# Mutating a minibinder against an X2-like carbohydrate binding domain

The binder covers a patch of short helices and loops on the X2-like carbohydrate binding domain-containing protein from Cloacibacillus. This surface offers exposed backbone, small polar side chains, a tyrosine and scattered charges.

Target sequence: MPKKILLTVSPEAATFSKASPADVVLTVSASSAVTALKIGGTAVNSSNYTISGGELTITGDYLATLTNGEKTFTVETGDGLNATVKVTVSD

The 91-residue minibinder meets it with its first helix, a loop and its second strand.

Starting binder: MIELRVSKAEVRRILRALVRRYREEGVISPNEDINPNIIDEPGRLIIEIMGVRLEYEDGRLRVLFIPEPGVEDPRIRERIRRIVEEVLREV

A model of the two together, with the target as the first chain:
């Protein structure tokens, strides 16, 4: 039987405040391994996020270095699927 | 090489001050997102950002200036050095 191909990320929107910084934790359900996290087409250094137990964690230390505004992150998997999440960075 | 006695929390504050100063001083543009390498482990924190390496271990911070592609202009490197030294004096 063909393997079911699936990639979901939840929630699809999150917030990050530089005044009260915290890791952004997302749930990833995927039929294949996550191979990259991108922001605007550029790969995020793998030290700035973790994938473990179905959780994608984007570190607060990294998010604090970004300009304010809505950032589009793209989760990529080894079977070629992409999913996006919007993280709004503010003071 | 610069060496200080600091806490891990102080290293995080140094990072945020550097990024703020980099934007204020034109090292990075006001709208530019950078891709630091931040490695956070028990008792250890390594940050590489714009040709600067912050190595924290057990209350000790070492600051090194390293070659980085895209940060090759000697005038920019000198401005980075000055900002780093000023931020570290404020700790």
């Amino acid at each position: 039987m063909p393997k079911k191909i699936l990639l979901t990320v939840s929630p699809e929107a999150a917030t990050f405040s530089k005044a009260s910084p915290a890791d952004v934790v997302l749930t990833v359900s995927a039929s294949s391994a996550v191979t990259a996290l991108k922001i605007g087409g550029t790969a995020v250094n793998s030290s700035n996020y973790t994938i473990s137990g179905g959780e994608l964690t984007i570190t607060g230390d990294y998010l604090a270095t970004l300009t304010n505004g809505e950032k589009t992150f793209t989760v990529e998997t080894g079977d070629g699927l992409n999913a996006t999440v919007k993280v709004t960075v503010s003071d | 090489m610069i060496e200080l006695r600091v806490s891990k929390a102080e290293v995080r504050r140094i990072l945020r001050a550097l990024v703020r100063r980099y934007r204020e001083e034109g090292v990075i543009s006001p709208n530019e997102d950078i891709n630091p390498n931040i490695i956070d482990e028990p008792g250890r924190l390594i940050i590489e950002i714009m040709g600067v390496r912050l190595e924290y271990e057990d209350g000790r911070l070492r600051v090194l200036f390293i070659p980085e592609p895209g940060v090759e202009d000697p005038r920019i490197r000198e401005r980075i050095r000055r900002i780093v030294e000023e931020v570290l004096r404020e700790v």

All structures and binding effects here are computed, and none has been measured. Each trial mutates the parent sequence, meaning the best design so far. Residues belong to the binder unless marked as the target's.

## Trial 1: methionine 50 to phenylalanine, isoleucine 83 to valine

Q: Neither Met50, in a loop, nor Ile83, in the second helix, steadily touches the target. Where does this variant stand against the parent sequence?

A: Ahead in predicted binding, and both mutations carry forward. Neither new residue steadily touches the target either, so contacts do not explain the gain.

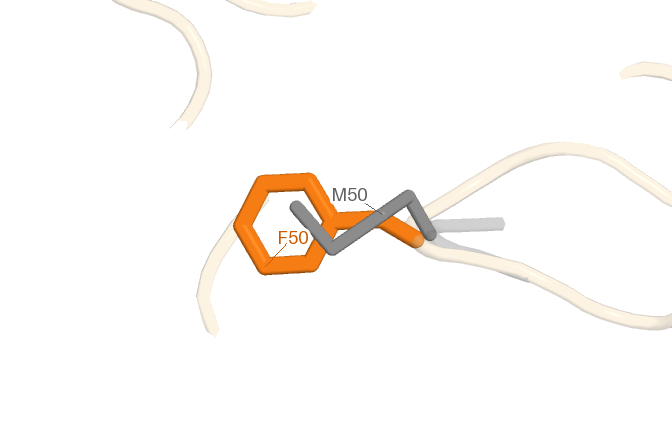
Methionine 50 to phenylalanine, old side chain gray and new orange, with no target residue (blue in close-ups) near enough to draw. Throughout, dashed lines are the polar contacts of just the one model drawn; the text goes by what most predictions agree on, which may be fewer bonds.

## Trial 2: arginine 16 to lysine, aspartate 40 to serine

Q: Arg16, in the first helix, hydrogen-bonds to target Lys18's backbone and rests against target Pro21 and Ala64. Strand residue Asp40 sits near the similarly charged target Asp61. Are these mutations tolerated?

A: No, predicted affinity is lost. Lys16 only grazes target Lys18, and Ser40 target Asp61, although Ile38 gains a backbone hydrogen bond to target Asn48. Losing arginine's reach may outweigh any relief of charge repulsion.

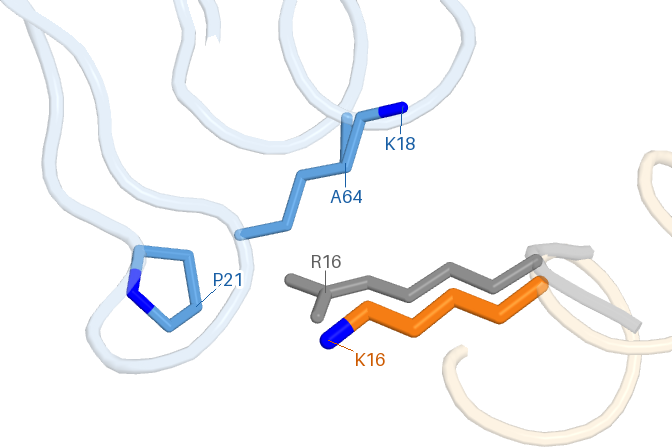
Arginine 16 to lysine, beside target Lys18, Pro21 and Ala64.

## Trial 3: lysine 8 to phenylalanine, asparagine 35 to aspartate

Q: Lys8, in the first helix, has no lasting target contact, while loop residue Asn35 hydrogen-bonds to the backbone of target Ala43 and Asn45. Do these mutations push affinity up or down?

A: Far down, in the prediction, with no reliable bound arrangement. Aspartate cannot donate hydrogen bonds as asparagine does, a plausible cause, though Phe8 may contribute.

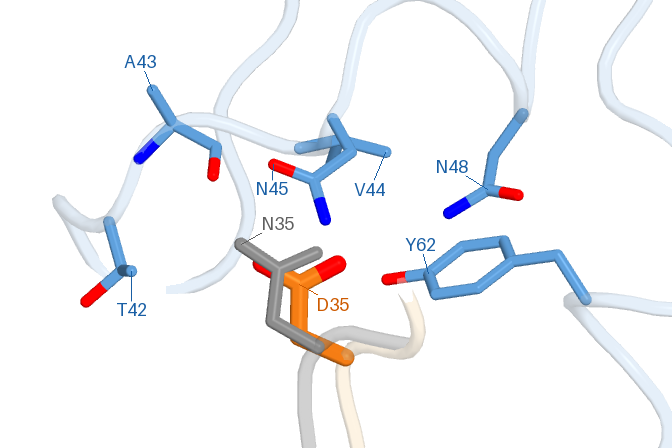
Asparagine 35 to aspartate, overlaid on the earlier pose, near target Ala43, Val44 and Asn45.

## Trial 4: asparagine 35 to tryptophan, proline 36 to arginine

Q: Asn35 bonds to the target's backbone. Its neighbor Pro36 lies against target Tyr62 and makes backbone hydrogen bonds to target Asn45 and Asn48. Can I order this variant without losing binding?

A: No, predicted binding drops sharply, and the binder's placement becomes uncertain. These bulky side chains probably cannot fit where the loop approaches the target so closely.

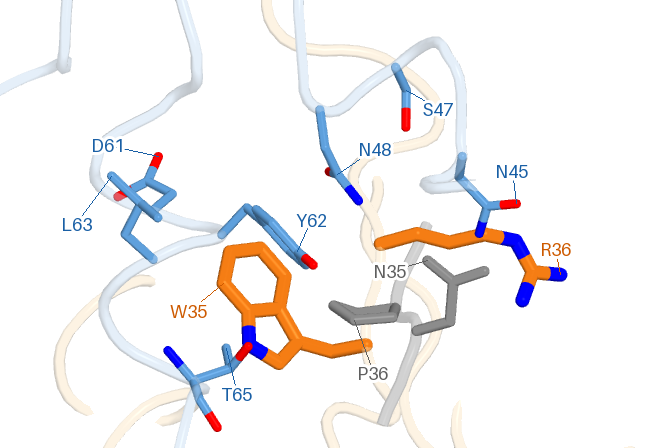
Asparagine 35 to tryptophan and proline 36 to arginine, overlaid on the earlier pose, near target Asn45, Asn48 and Tyr62.

## Trial 5: arginine 23 to lysine, isoleucine 39 to arginine

Q: Arg23, in the first helix, hydrogen-bonds to target Thr65's backbone and leans on target Thr67. Strand residue Ile39 brushes target Ser47. Where does this variant stand?

A: Behind the parent sequence in predicted binding. Lys23 merely skims target Thr67 and Arg39 finds no steady partner, though Ile38 adds a backbone bond to target Asn48. The lost Arg23 hydrogen bond is a likely cost.

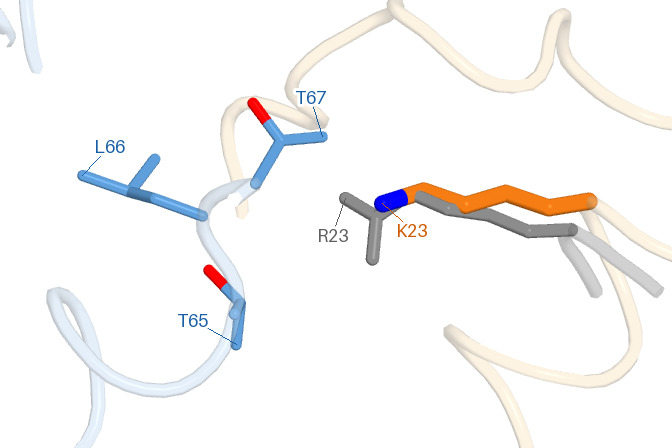
Arginine 23 to lysine, beside target Thr65, Leu66 and Thr67.

## Trial 6: isoleucine 38 to valine

Q: Strand residue Ile38 presses against target Asp61, and its backbone hydrogen-bonds to target Ser47. Is valine tolerated without loss of affinity?

A: No, much of the predicted affinity is lost, and no convincing complex emerges. Valine offers the same backbone and is just one carbon smaller, which suggests that isoleucine's extra reach matters for packing.

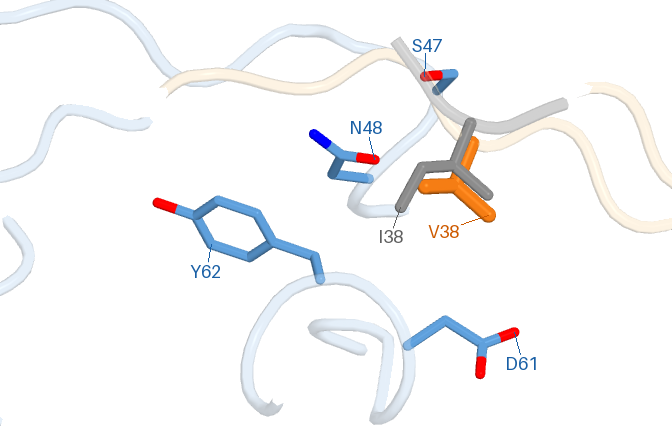
Isoleucine 38 to valine, beside target Ser47, Asp61 and Tyr62.

## Trial 7: arginine 16 to glutamate

Q: Arg16 reaches target Lys18's backbone and touches target Pro21 and Ala64. Would you say glutamate moves affinity up or down?

A: Steeply down, as modelled, leaving no dependable pose. Glutamate is shorter and cannot donate a hydrogen bond to a backbone carbonyl, so this anchor is probably lost.

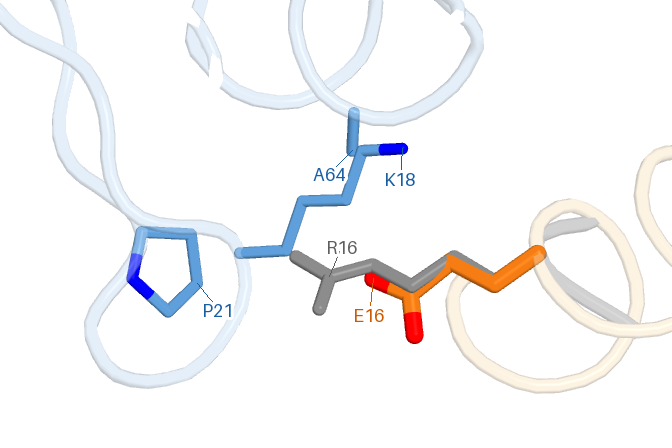
Arginine 16 to glutamate, overlaid on the earlier pose, near target Lys18, Pro21 and Ala64.

## Trial 8: proline 36 to isoleucine, asparagine 37 to phenylalanine

Q: Pro36 sits against target Tyr62, and strand residue Asn37 hydrogen-bonds to target Ser47. Can I order this pair without worrying about binding?

A: No, binding is expected to drop. Ile36 contacts target Tyr62 and Thr65, and Phe37 rests on target Ser47. Asn35 gains packing, but the backbones of residues 35 and 36 stop bonding to target Asn45, perhaps because the loop shifts without proline's rigid ring.

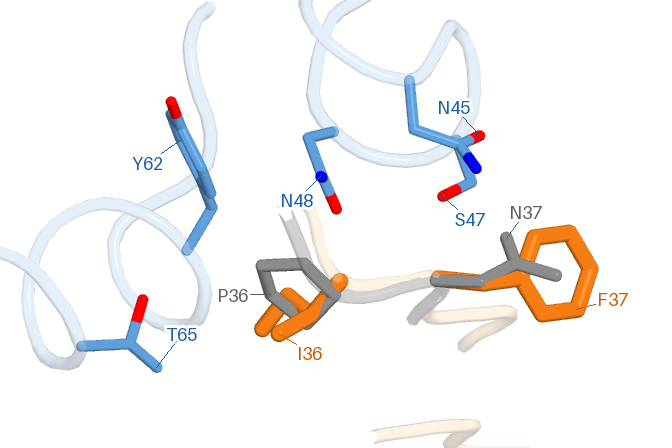
Proline 36 to isoleucine and asparagine 37 to phenylalanine, beside target Asn45, Ser47 and Tyr62.

## Trial 9: valine 19 to aspartate

Q: Val19, in the first helix, nestles against target Thr65. Where does the aspartate variant stand relative to the parent sequence?

A: Far behind in predicted binding, without a trustworthy docked position. Covering the threonine with aspartate would probably strip water from a charge without offering it an opposite charge in return.

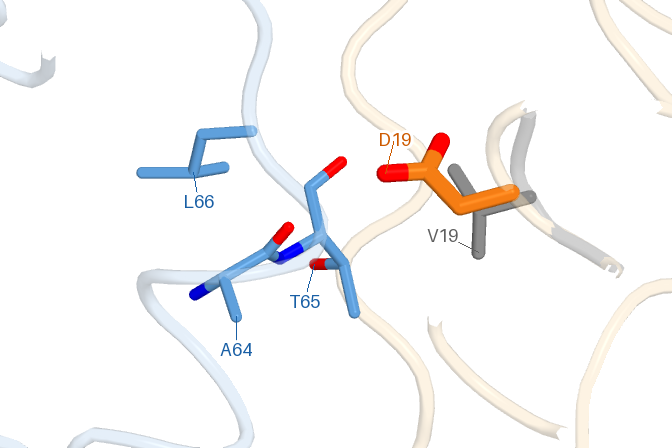
Valine 19 to aspartate, overlaid on the earlier pose, near target Ala64, Thr65 and Leu66.

## Trial 10: arginine 23 to glutamate

Q: Arg23 bonds to target Thr65's backbone and lies along target Thr67. Is reversing its charge tolerated?

A: No, computed affinity falls heavily, and the bound geometry is unresolved. A backbone carbonyl suits a positive hydrogen-bond donor, so glutamate is likely a poor partner.

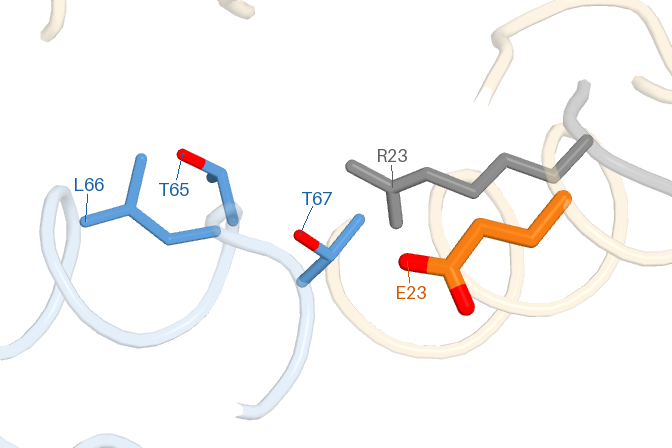
Arginine 23 to glutamate, beside target Thr65, Leu66 and Thr67.

## Trial 11: valine 19 to arginine, asparagine 35 to aspartate

Q: Val19 covers target Thr65, and Asn35 bonds to the backbone of target Ala43 and Asn45. Which way do these mutations push affinity?

A: Far down, by prediction, with no credible complex. Arginine may crowd the helix contact while aspartate removes a donor from the loop, but their effects cannot be separated.

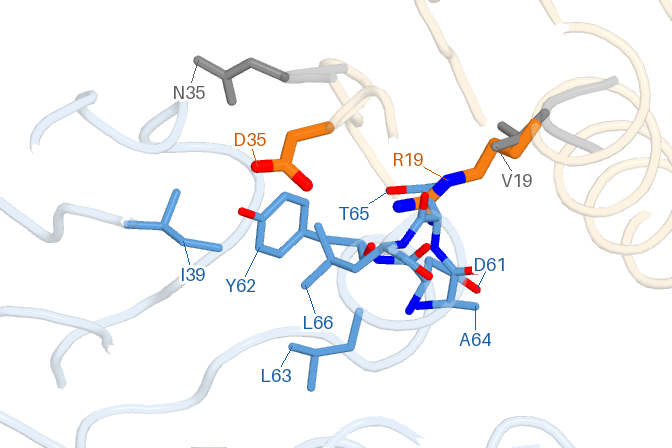
Valine 19 to arginine and asparagine 35 to aspartate, overlaid on the earlier pose, near target Tyr62 and Thr65.

## Trial 12: arginine 12 to glutamate, glutamate 32 to arginine

Q: Arg12, in the first helix, forms a salt bridge with target Asp61, while loop residue Glu32 grazes target Thr67. Can I order this variant without risking binding?

A: No, predicted binding drops greatly, and the binder cannot be placed reliably. Glu12 would turn attraction to target Asp61 into repulsion, the likelier cause, although Arg32 is not tested alone.

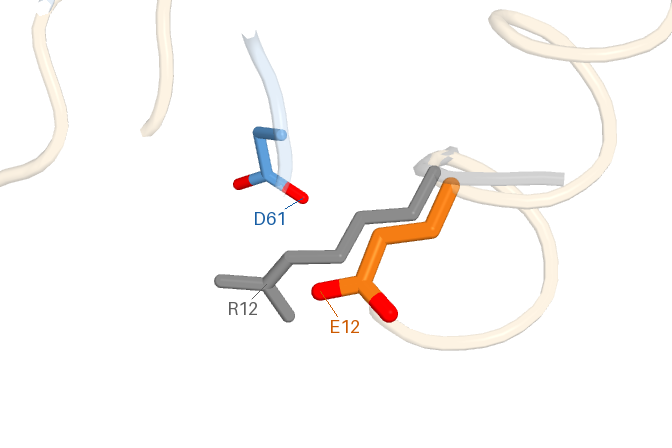
Arginine 12 to glutamate, overlaid on the earlier pose, near target Asp61.

## Trial 13: proline 36 to alanine, asparagine 37 to glutamine

Q: Pro36 touches target Tyr62, and Asn37 bonds to target Ser47. How does this variant compare with the parent sequence?

A: It falls behind in modelled binding. Ala36 keeps the backbone bonds but loses target Tyr62, and Gln37 only brushes target Asn45, Ser47 and Asn48. Elsewhere, Ile38 gains a backbone bond to target Asn48, and Arg16 leaves target Pro21. Lost proline packing may explain the decline.

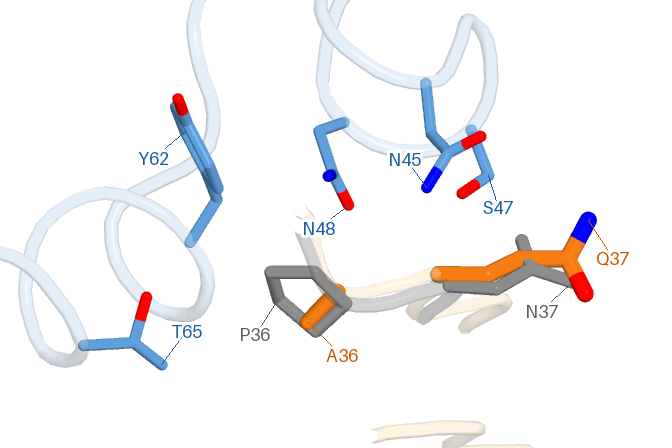
Proline 36 to alanine and asparagine 37 to glutamine, beside target Ser47, Asn48 and Tyr62.

## Trial 14: aspartate 33 to asparagine, proline 36 to tryptophan

Q: Loop residue Asp33 touches target Leu66, hydrogen-bonds to target Thr67 and forms a salt bridge with target Lys71. Pro36 meets target Tyr62. Are both mutations tolerated?

A: No, the predicted loss of affinity is large, with no clear binding mode. Asparagine lacks the charge for the salt bridge, and tryptophan may overfill proline's space; either could be responsible.

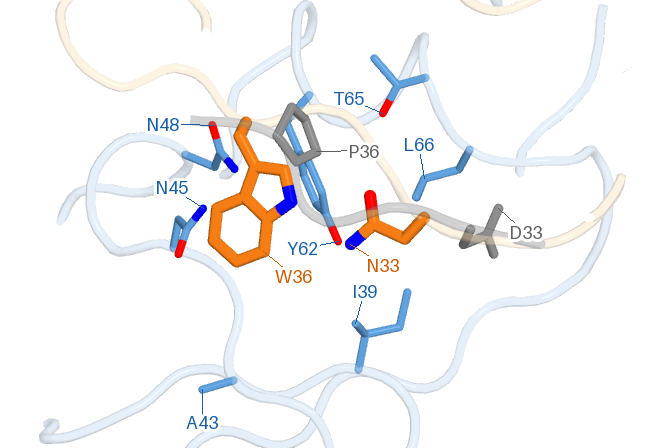
Aspartate 33 to asparagine and proline 36 to tryptophan, overlaid on the earlier pose, near target Tyr62 and Leu66.

## Trial 15: aspartate 33 to methionine, isoleucine 38 to histidine

Q: Asp33 engages target Thr67 and Lys71, and Ile38 rests on target Asp61. Does affinity go up or down?

A: Sharply down, as computed, and the pose is too uncertain to interpret. Methionine cannot replace aspartate's polar bonds, and histidine's flat, polar ring probably fits isoleucine's place poorly.

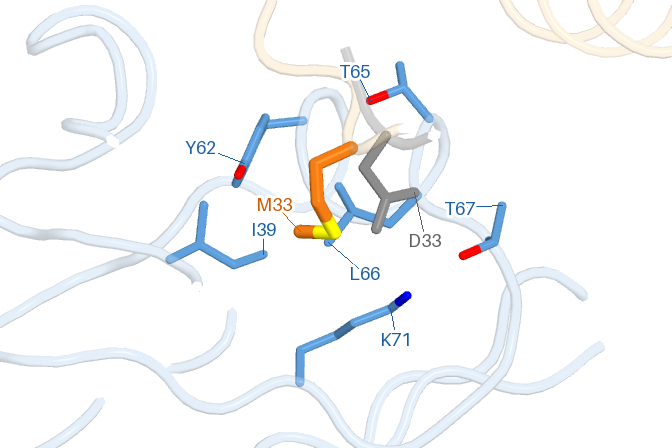
Aspartate 33 to methionine, overlaid on the earlier pose, near target Leu66, Thr67 and Lys71.

## Trial 16: glutamate 10 to glutamine

Q: Glu10, in the first helix, makes no sustained contact with the target. Can I order this mutation without losing binding?

A: Yes, binding is predicted to improve, and Gln10 joins the parent sequence. It also lacks a steady target partner, so contacts offer no explanation; removing a negative charge might help indirectly.

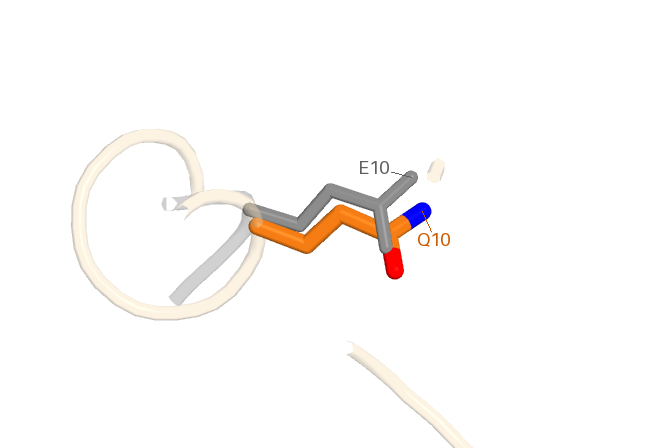
Glutamate 10 to glutamine, with no target residue near enough to draw.

## Trial 17: arginine 23 to lysine

Q: Arg23 still bonds to target Thr65's backbone and touches target Thr67. Where does lysine alone leave the design?

A: Far behind the updated parent sequence in predicted binding. Lys23 scarcely reaches target Thr67, and the hydrogen bond disappears. Positive charge alone seems insufficient without arginine's length and broad, flat tip.

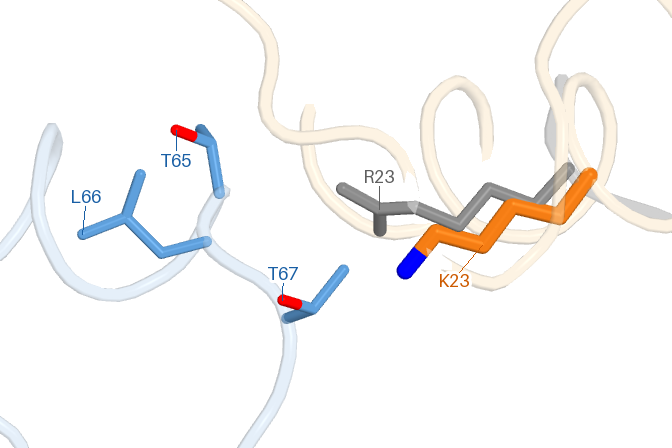
Arginine 23 to lysine, beside target Thr65, Leu66 and Thr67.

## Trial 18: leucine 15 to histidine

Q: Leu15, one helical turn from Val19, also lies against target Thr65. Is histidine tolerated?

A: No, predicted affinity falls steeply, with no well-defined complex. As at position 19, the threonine appears to suit a nonpolar neighbor better than a polar one.

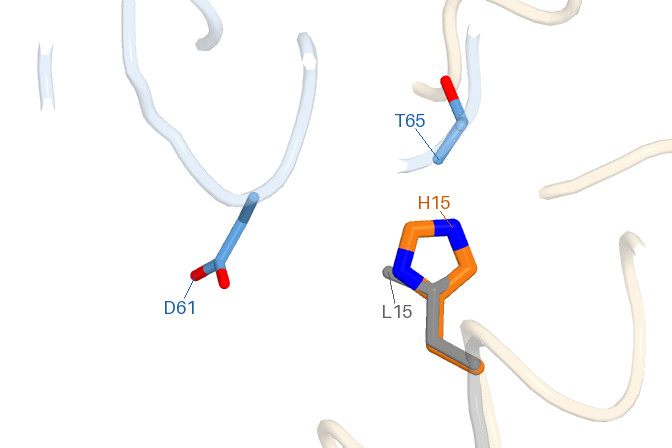
Leucine 15 to histidine, overlaid on the earlier pose, near target Asp61 and Thr65.

## Trial 19: glutamate 32 to glutamine, asparagine 37 to isoleucine

Q: Glu32 skims target Thr67, and Asn37 hydrogen-bonds to target Ser47. In your opinion, do these mutations push affinity up or down?

A: Up, in the prediction, and both are kept. Gln32 still skims target Thr67, while Ile37 gives up the hydrogen bond and lightly touches target Asn45 and Ser47. These contacts do not explain the gain. Isoleucine's preference for strands or the removal of a negative charge may help, but neither mutation is isolated.

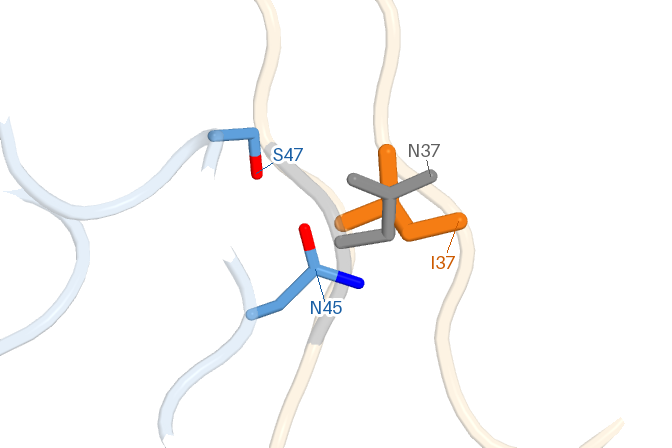
Asparagine 37 to isoleucine, beside target Asn45 and Ser47.

## The final design and what the target wants

The best design overall is predicted to bind far better than the start. It combines glutamate 10 to glutamine, glutamate 32 to glutamine, asparagine 37 to isoleucine, methionine 50 to phenylalanine and isoleucine 83 to valine.

Final binder: MIELRVSKAQVRRILRALVRRYREEGVISPNQDINPIIIDEPGRLIIEIFGVRLEYEDGRLRVLFIPEPGVEDPRIRERIRRVVEEVLREV

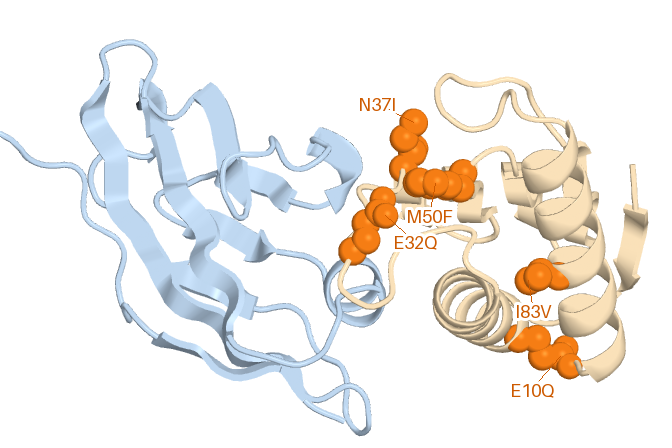
The final complex, target pale blue and binder pale orange, with side chains that differ from the start as orange spheres.

Along the first helix, the predictions favor arginines flanking a nonpolar center. Arg12 pairs with target Asp61, Arg16 and Arg23 reach the target's backbone, and Leu15 and Val19 cover target Thr65.

In the loop and strand, they favor a negative Asp33 facing target Thr67 and Lys71, a hydrogen-bond donor in Asn35, a compact Pro36 against target Tyr62, and the full bulk of Ile38 against target Asp61 and Tyr62. The evidence for positions 12, 33, 35 and 36 is less direct, since it comes from paired mutations.

The predictions argue against replacing these arginines with lysine or glutamate, putting polar groups over target Thr65, crowding the loop or shortening Ile38. They favor keeping these anchors and varying positions at the edge of the interface or away from it.